# Fitting a nanobody to a CerR family protein

How does a binder cover a surface that is both greasy and charged? Hydrocarbon side chains benefit from being buried, while charged groups give up water at a cost unless they find a partner. The site considered here, on a CerR family C-terminal domain-containing protein from Snodgrassella, is mostly helical and mixes leucines and isoleucines with lysines and acidic residues.

Target sequence: MNEFKESERGDLTRRALIDAAIKVFARDGFHAASTRELANSANVNLALINYYFKGKQGLYLAAFEEITTQIKSEIVPVEDKIRLCLEKYDWSTLDKDGRKEILLPLLLEMANTFLKLLTSDKTKEWAQLIMREQQEPTAAFEYVFSTFIRPMLTQIIRLIKVLRNTDEEEAAMITFSVFGLLAVWRVVRTGILRRMNWTTIGEEELQKILPVVHRNIISVVFA

Starting nanobody: QVQLQESGGGLVQAGGSLRLSCTTSGFTFLIGAMSWFRQAPGEEREFVGRIFTYTDRIRYADSVKGRFTISRDNAKNTFYLQMNSLKTEDTAVYYCAAERPVFDETYWGQGTQVTVSS

The predicted pose of the binder on its target:
Amino acid sequence: MNEFKESERGDLTRRALIDAAIKVFARDGFHAASTRELANSANVNLALINYYFKGKQGLYLAAFEEITTQIKSEIVPVEDKIRLCLEKYDWSTLDKDGRKEILLPLLLEMANTFLKLLTSDKTKEWAQLIMREQQEPTAAFEYVFSTFIRPMLTQIIRLIKVLRNTDEEEAAMITFSVFGLLAVWRVVRTGILRRMNWTTIGEEELQKILPVVHRNIISVVFA
Amino acid sequence: QVQLQESGGGLVQAGGSLRLSCTTSGFTFLIGAMSWFRQAPGEEREFVGRIFTYTDRIRYADSVKGRFTISRDNAKNTFYLQMNSLKTEDTAVYYCAAERPVFDETYWGQGTQVTVSS
């Protein structure tokens, strides 16, 4: 009983520190965030940062591990469908329309998944942290890249390469353009909400956005 | 809640024409193709025709080629089957289906009865 209660209490404390770290590091960045503020935000003793994470750097990495785990839980199911689909067919036997009939719905499903993640209030701090790491990469960026970004990009680039029957370099640049069409809804969110007179990007707003985004992705991919 | 609703069925004389409609709603995911199937009493469902969402391709069963035409109105979320030169063997319950072939998923309407009298 003591071992069970201690283990459960340790898990709750560890999660409280990670949740606080995501918010504080997103707001302040790594260097400006103090361990006192991290502990206070988590409502835990300052010493527990060293105990659970071996300091501020360990807590920072743990925050990215948690974010990556949650992002992957949404992305991997669609990523796996893309990978399995790409392995299923001899694409050299299919014409352009056949490839389009199979692959375009998968690309648009992945786009929907990303748009929902990018526009969610739940992921605001995640986006801020990842964007900071894009500008000044550390070991945290390498972790996110190797565990989530590279595998996902690999599958989408493979999909577009087959869909367009083109080389890897062109397929990669098309992929980046597609992500630009998705990312805009996070990156310039405040301007969008003001211009559209929206208070949030919820399900109602997504139903209006999705047809436009799909049309734009199709145009970009097949231009 | 995903819904497909057929309409336009009824009684028609052989050689006549009938137009079926299928209205879709409640889809939160992408549909790769829309199809018509039919089922005569005591028989399995039979493919009639399919239109792919992202191409101009339409496929028909051999038994209906030249007589049936599939079309759609994206503004109305409506999918049509125009049936001409109807025969008594076309008598069946006609089902609209929304297909996600890559995901092995099919969503069915409740069907509409078509009866072709001699």
């Amino acid at each position: 009983m003591n071992e069970f209660k201690e283990s459960e209490r340790g898990d709750l404390t560890r999660r409280a520190l990670i949740d606080a770290a995501i918010k504080v590091f997103a707001r302040d960045g790594f260097h400006a965030a103090s361990t006192r503020e991290l502990a206070n935000s988590a409502n835990v003793n300052l010493a527990l940062i060293n105990y659970y994470f071996k300091g501020k750097q360990g807590l920072y990495l743990a925050a990215f591990e948690e974010i990556t785990t949650q992002i992957k839980s949404e992305i991997v199911p669609v990523e796996d469908k893309i990978r399995l689909c790409l392995e299923k067919y001899d694409w050299s036997t299919l014409d352009k329309d056949g490839r389009k009939e199979i692959l375009l719905p998968l690309l648009l499903e992945m786009a929907n998944t990303f748009l929902k993640l990018l526009t969610s209030d739940k992921t605001k701090e995640w986006a801020q942290l990842i964007m900071r790491e894009q500008q000044e990469p550390t070991a945290a960026f390498e972790y996110v890249f190797s565990t989530f970004i590279r595998p996902m990009l690999t599958q989408i680039i493979r999909l577009i390469k087959v869909l367009r029957n083109t080389d890897e370099e062109e397929a990669a640049m098309i992929t980046f353009s597609v992500f630009g069409l998705l990312a805009v809804w996070r990156v310039v969110r405040t301007g969008i909400l003001r211009r559209m007179n929206w208070t949030t990007i919820g399900e109602e707003e997504l139903q209006k956005i999705l047809p436009v985004v799909h049309r734009n992705i199709i145009s970009v991919v097949f231009a | 809640q995903v819904q497909l609703q057929e309409s336009g069925g009824g009684l028609v004389q052989a050689g006549g024409s009938l137009r079926l409609s299928c209205t879709t709603s409640g889809f939160t995911f992408l549909i790769g193709a829309m199809s018509w199937f039919r089922q005569a009493p005591g028989e399995e469902r039979e493919f009639v025709g399919r239109i792919f969402t992202y191409t101009d391709r339409i496929r028909y069963a051999d038994s209906v080629k030249g007589r049936f035409t599939i079309s759609r109105d994206n503004a109305k979320n409506t999918f049509y089957l125009q049936m001409n030169s109807l025969k008594t063997e076309d008598t069946a319950v006609y089902y609209c289906a929304a297909e996600r072939p890559v995901f092995d998923e099919t969503y069915w309407g409740q069907g509409t009865q078509v009866t072709v009298s001699s």

All structures and binding effects described here are computed, and none is measured. Numbering is sequential along each chain and follows no antibody scheme. Every change is made in the binder, and each candidate is compared with the working design, the best one so far.

## Leu30 to Pro

Does changing Leu30 to Pro, in CDR1, improve affinity for the target? Yes, predicted affinity improves, and this becomes the working design.

Leucine lies against target Pro105, Leu108, Glu109 and His214, of which proline keeps only Leu108 and Glu109. Meanwhile CDR3 repacks, and binder Asp104 gains a salt bridge to target Lys81. Proline restricts the backbone, so a better-held loop may outweigh the smaller footprint.

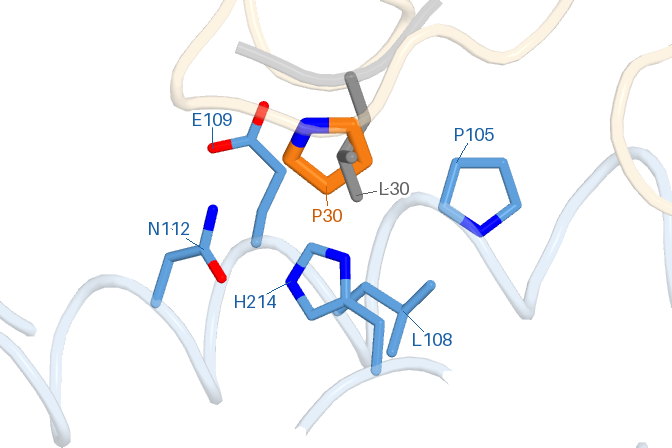
Leu30 to Pro near target Pro105, Leu108, Glu109 and His214, with the old side chain gray, the new one orange and target residues blue. Each close-up shows one of several predicted models, with close polar atoms joined by dashes; the text counts only contacts that most of the models share.

## Thr28 to Ile

If Thr28 to Ile were the only difference from the working design, would binding remain the same? Yes, predicted binding is about the same, and threonine stays.

Both residues make a backbone hydrogen bond from CDR1 to target Asn112. Isoleucine also reaches target Lys116, Glu203 and Gln207, but these polar neighbors may offer a hydrocarbon little reward.

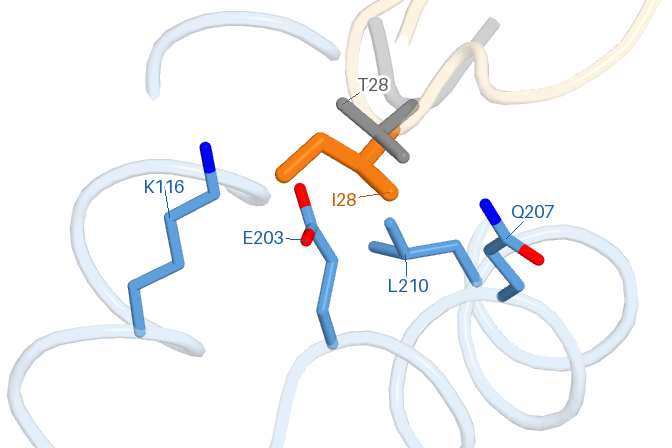
Thr28 to Ile beside target Lys116, Glu203, Gln207 and Leu210.

## Gly32 to Ile

Imagine a candidate that differs only by Gly32 to Ile. How does its affinity compare? It is predicted to be far lower, so glycine stays.

This CDR1 glycine only grazes target Pro105, whereas isoleucine rests against it. Other contacts come and go, and the salt bridge from binder Asp104 to target Lys81 is lost. The branched side chain may be too bulky to fit without disturbing the neighboring loops.

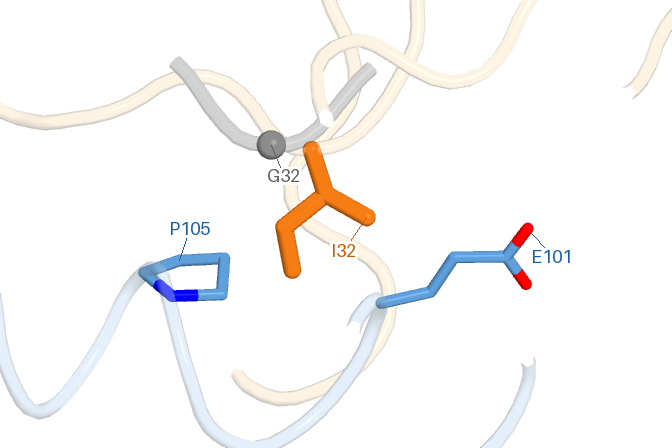
Gly32 to Ile beside target Glu101 and Pro105.

## Thr28 to Ile, Phe29 to Tyr and Glu105 to Pro

Are Thr28 to Ile, Phe29 to Tyr and Glu105 to Pro together likely to reinforce the interaction? Yes, the modelled interaction is stronger, and all three enter the working design.

In CDR1, Ile28 keeps the backbone hydrogen bond to target Asn112, and Tyr29, like the phenylalanine before it, only brushes the target. Binder position 105, in CDR3, has no steady contact before or after. Binder Phe103 gains packing against target Ile102, while binder Val102 loses packing. These contacts do not explain the gain, and no single change can take the credit.

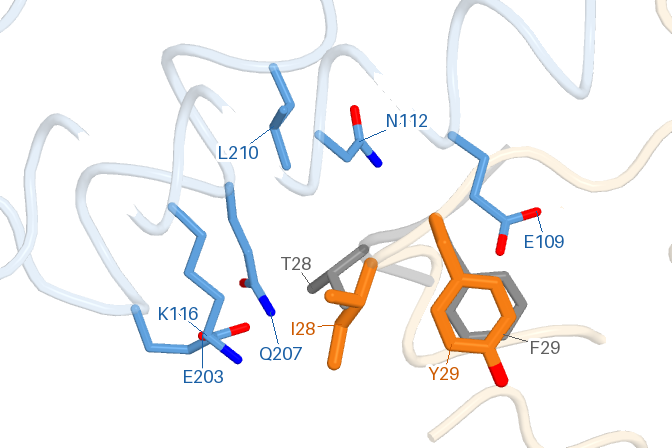
Thr28 to Ile and Phe29 to Tyr near target Glu109, Asn112, Lys116 and Gln207.

## Tyr54 to Asn

Can you tell whether Tyr54 to Asn, in CDR2, improves affinity? It does not: predicted affinity drops sharply, and tyrosine stays.

The tyrosine covers a hydrophobic patch formed by target Leu104, Pro105, Leu108 and Ile218. Asparagine hydrogen-bonds to the backbone of target Lys100 but packs only against that residue and Leu104. The new bond apparently cannot repay the loss of so much nonpolar contact.

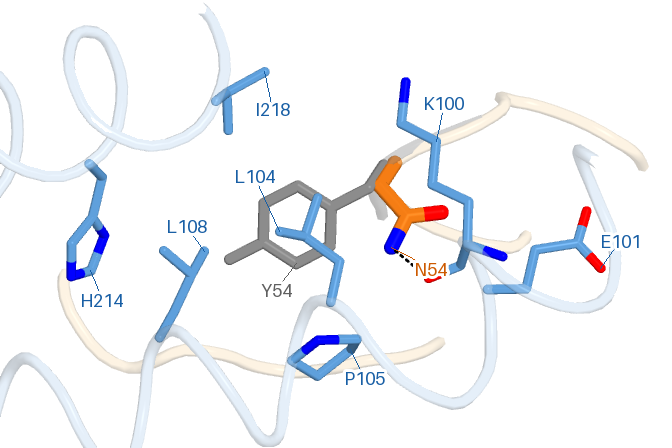
Tyr54 to Asn among target Lys100, Leu104, Pro105, Leu108 and Ile218.

## Pro30 to Gly, Phe52 to Val and Val102 to Leu

Would binding stay the same with Pro30 to Gly, Phe52 to Val and Val102 to Leu, one change in each CDR? No, it is predicted to decrease greatly, and the candidate is set aside.

Beforehand, binder Pro30 meets target Leu108 and Glu109, binder Phe52 leans on target Glu101, and binder Val102 makes only glancing contact. The candidate cannot be placed reliably on the target, so its contacts are unknown. A looser CDR1 or the missing aromatic ring could contribute, but the effects cannot be separated.

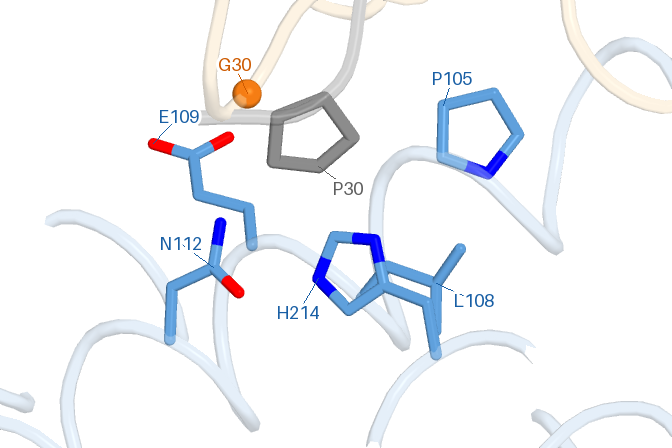
The site of Pro30 to Gly, with target Pro105, Leu108, Glu109 and His214.

## Thr55 to Ser

Suppose the only change is Thr55 to Ser, in CDR2. How does affinity compare? Computed affinity is lower, so threonine stays.

Serine preserves the hydrogen bond to target Glu101 and the packing against Asp97 and Glu101, but loses touch with target Lys100. This suggests that threonine's methyl group does useful work alongside its hydroxyl.

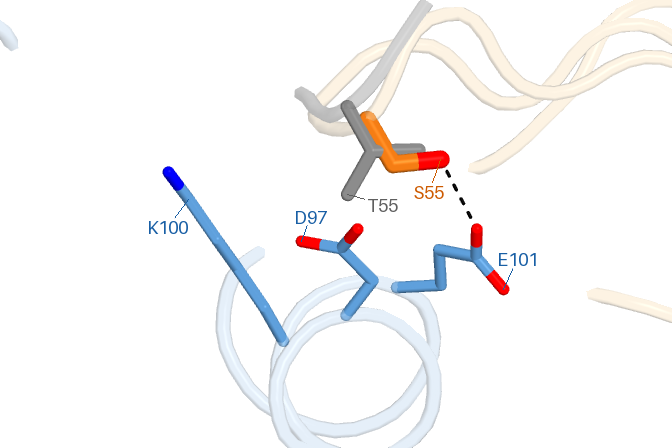
Thr55 to Ser beside target Asp97, Lys100 and Glu101.

## Arg57 to Pro

Is Arg57 to Pro likely to reinforce the interaction? No, it is predicted to undermine it severely, and arginine stays.

From CDR2, the arginine forms salt bridges with target Asp95 and Glu101 and lies along Asp97. With proline, no dependable binding arrangement emerges. Removing the positive charge from this acidic cluster is a plausible cause, though proline may also distort the backbone.

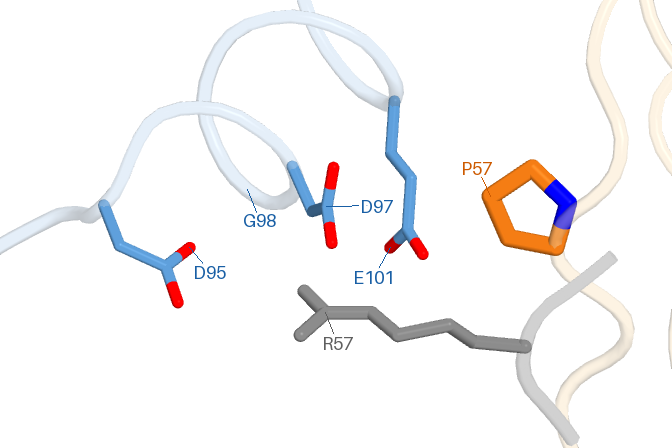
The site of Arg57 to Pro, with target Asp95, Asp97, Gly98 and Glu101.

## Pro30 to Leu, Phe52 to Gly and Thr106 to Asp

Do Pro30 to Leu, Phe52 to Gly and Thr106 to Asp together improve affinity? No, predicted affinity drops, and none is kept.

Binder Leu30 still meets target Leu108 and Glu109, but Gly52 hardly reaches target Glu101. Binder position 106, in CDR3, has no lasting contact either way. The nanobody shifts, gaining a salt bridge from its Arg50 to target Glu101 and losing one from its Arg100 to target Glu109. Undoing the earlier proline gain and removing the ring may both contribute.

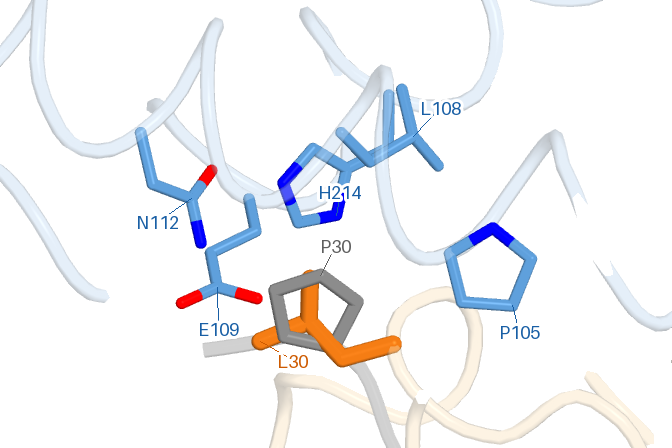
Pro30 to Leu near target Pro105, Leu108, Glu109 and His214.

## Tyr54 to Arg

If Tyr54 to Arg were the sole difference, would binding hold steady? No, predicted binding falls steeply, and tyrosine again stays.

The modelled complex is too uncertain to assign new contacts. Arginine is long, but its charged tip probably suits target Leu104, Pro105, Leu108 and Ile218 much less well than an aromatic ring does.

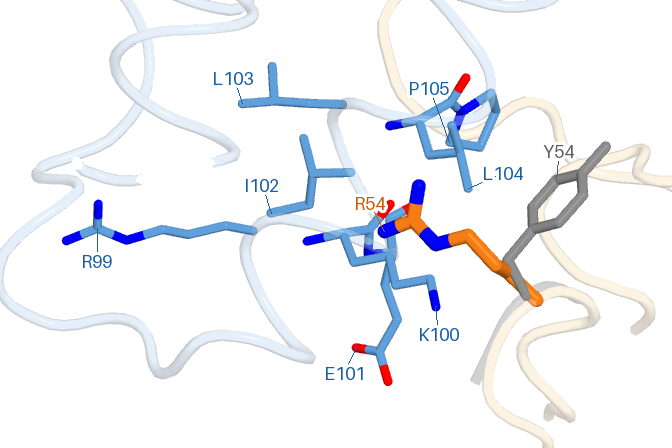
Tyr54 to Arg, laid onto the working design's pose, near target Lys100, Glu101, Leu104 and Pro105.

## Ile28 to Met

Picture the working design with just Ile28 to Met. How does its affinity compare? Predicted affinity is roughly unchanged, and isoleucine stays.

The backbone hydrogen bond to target Asn112 gives way to a faint contact. Since threonine and isoleucine also perform alike, this position seems tolerant of different side chains.

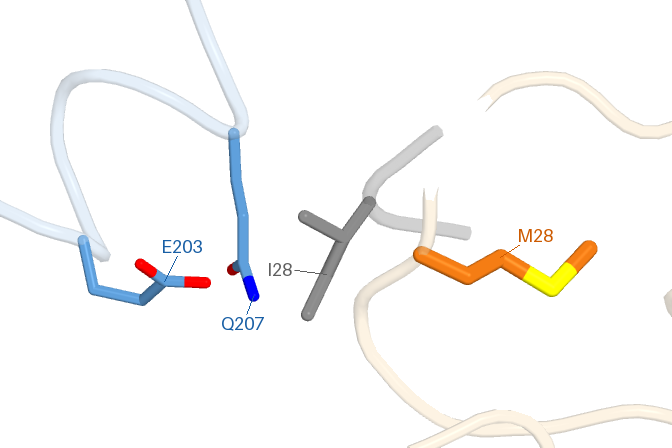
Ile28 to Met beside target Glu203 and Gln207.

## Gly32 to Ala

Is the interaction likely to be reinforced by Gly32 to Ala? Yes, it is predicted to strengthen, and alanine joins the working design.

The added methyl group settles against target Pro105, which glycine scarcely reaches. In CDR3, binder Pro101 gains contact with target Pro105 and Leu106, and binder Val102 with target Cys85, although binder Arg100 loses its salt bridge to target Glu109. Given the earlier result with isoleucine, there appears to be room for a methyl group but not for a large branched side chain.

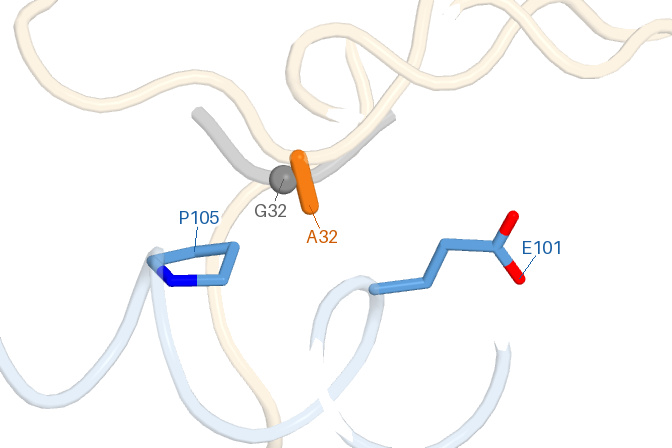
Gly32 to Ala beside target Glu101 and Pro105.

## Tyr54 to Ser

Does Tyr54 to Ser improve affinity? No, computed affinity drops a long way, and the change is discarded.

Serine packs only against target Lys100, giving up the hydrophobic patch, and the newly gained CDR3 packing disappears too. Like asparagine and arginine, it probably fails to replace the ring's broad nonpolar face.

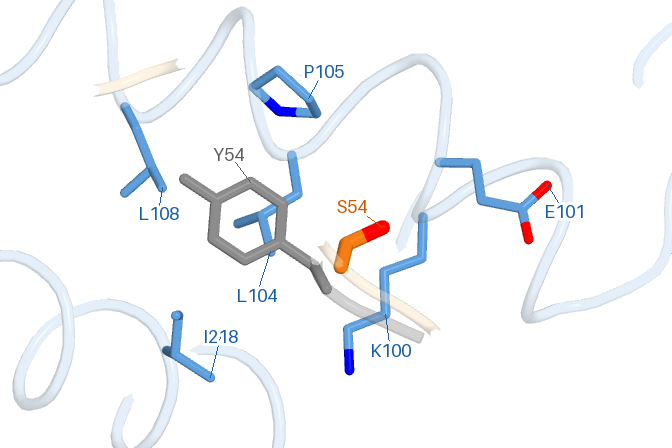
Tyr54 to Ser among target Lys100, Leu104, Pro105, Leu108 and Ile218.

## Pro30 to Gly, Ala32 to Tyr and Phe52 to Gly

With Pro30 to Gly, Ala32 to Tyr and Phe52 to Gly, would binding remain the same? No, it is predicted to be far weaker, and the working design stands.

The original residues together cover target Glu101, Pro105, Leu108 and Glu109, while the candidate has no trustworthy placement. Tyrosine may crowd position 32, and the glycines remove side chains and add flexibility, but none of these effects is isolated.

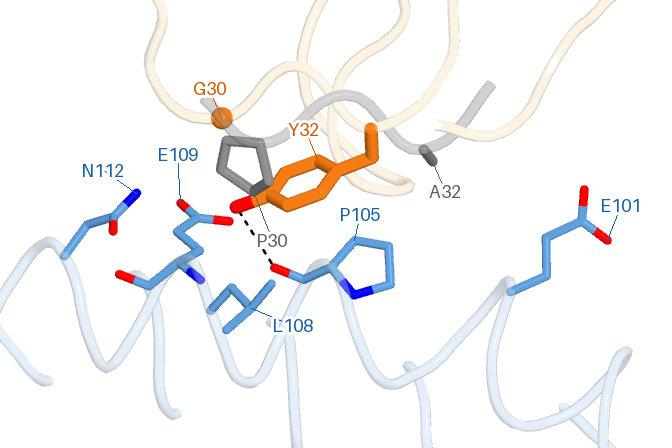
The sites of Pro30 to Gly and Ala32 to Tyr, with target Glu101, Pro105, Leu108 and Glu109.

## What this target wants from a binder

The best design overall carries Thr28 to Ile, Phe29 to Tyr, Leu30 to Pro, Gly32 to Ala and Glu105 to Pro. It is predicted to bind far better than the starting nanobody, with a confidently modelled interface.

Final sequence: QVQLQESGGGLVQAGGSLRLSCTTSGFIYPIAAMSWFRQAPGEEREFVGRIFTYTDRIRYADSVKGRFTISRDNAKNTFYLQMNSLKTEDTAVYYCAAERPVFDPTYWGQGTQVTVSS

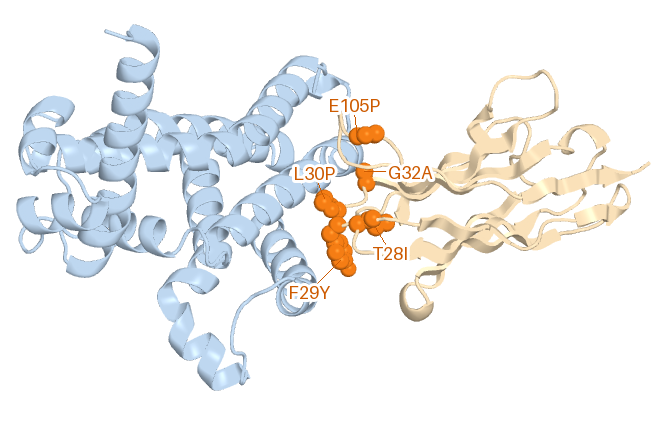
The whole final complex, with the target pale blue, the binder pale orange and side chains that differ from the start as orange spheres.

In CDR2, the predictions favor an aromatic Tyr54 on the target's hydrophobic patch, a positive Arg57 beside target Asp95 and Glu101, and Thr55 with both its hydroxyl and its methyl. Binder Phe52 rests on target Glu101 and seems worth keeping, though it is changed only alongside other residues.

In CDR1, they favor a rigid Pro30 against target Pro105, Leu108 and Glu109, and a small Ala32 against target Pro105, while binder position 28 allows more freedom. CDR3 completes the modelled interface with nonpolar Pro101, Val102 and Phe103 and a salt bridge from Asp104 to target Lys81, although none of these is tested alone.

The predictions argue against small polar residues or arginine at binder position 54, bulk at 32, serine at 55 and proline at 57. Across this site, they favor nonpolar groups sized to the available space, with charged partners for the target's charged residues.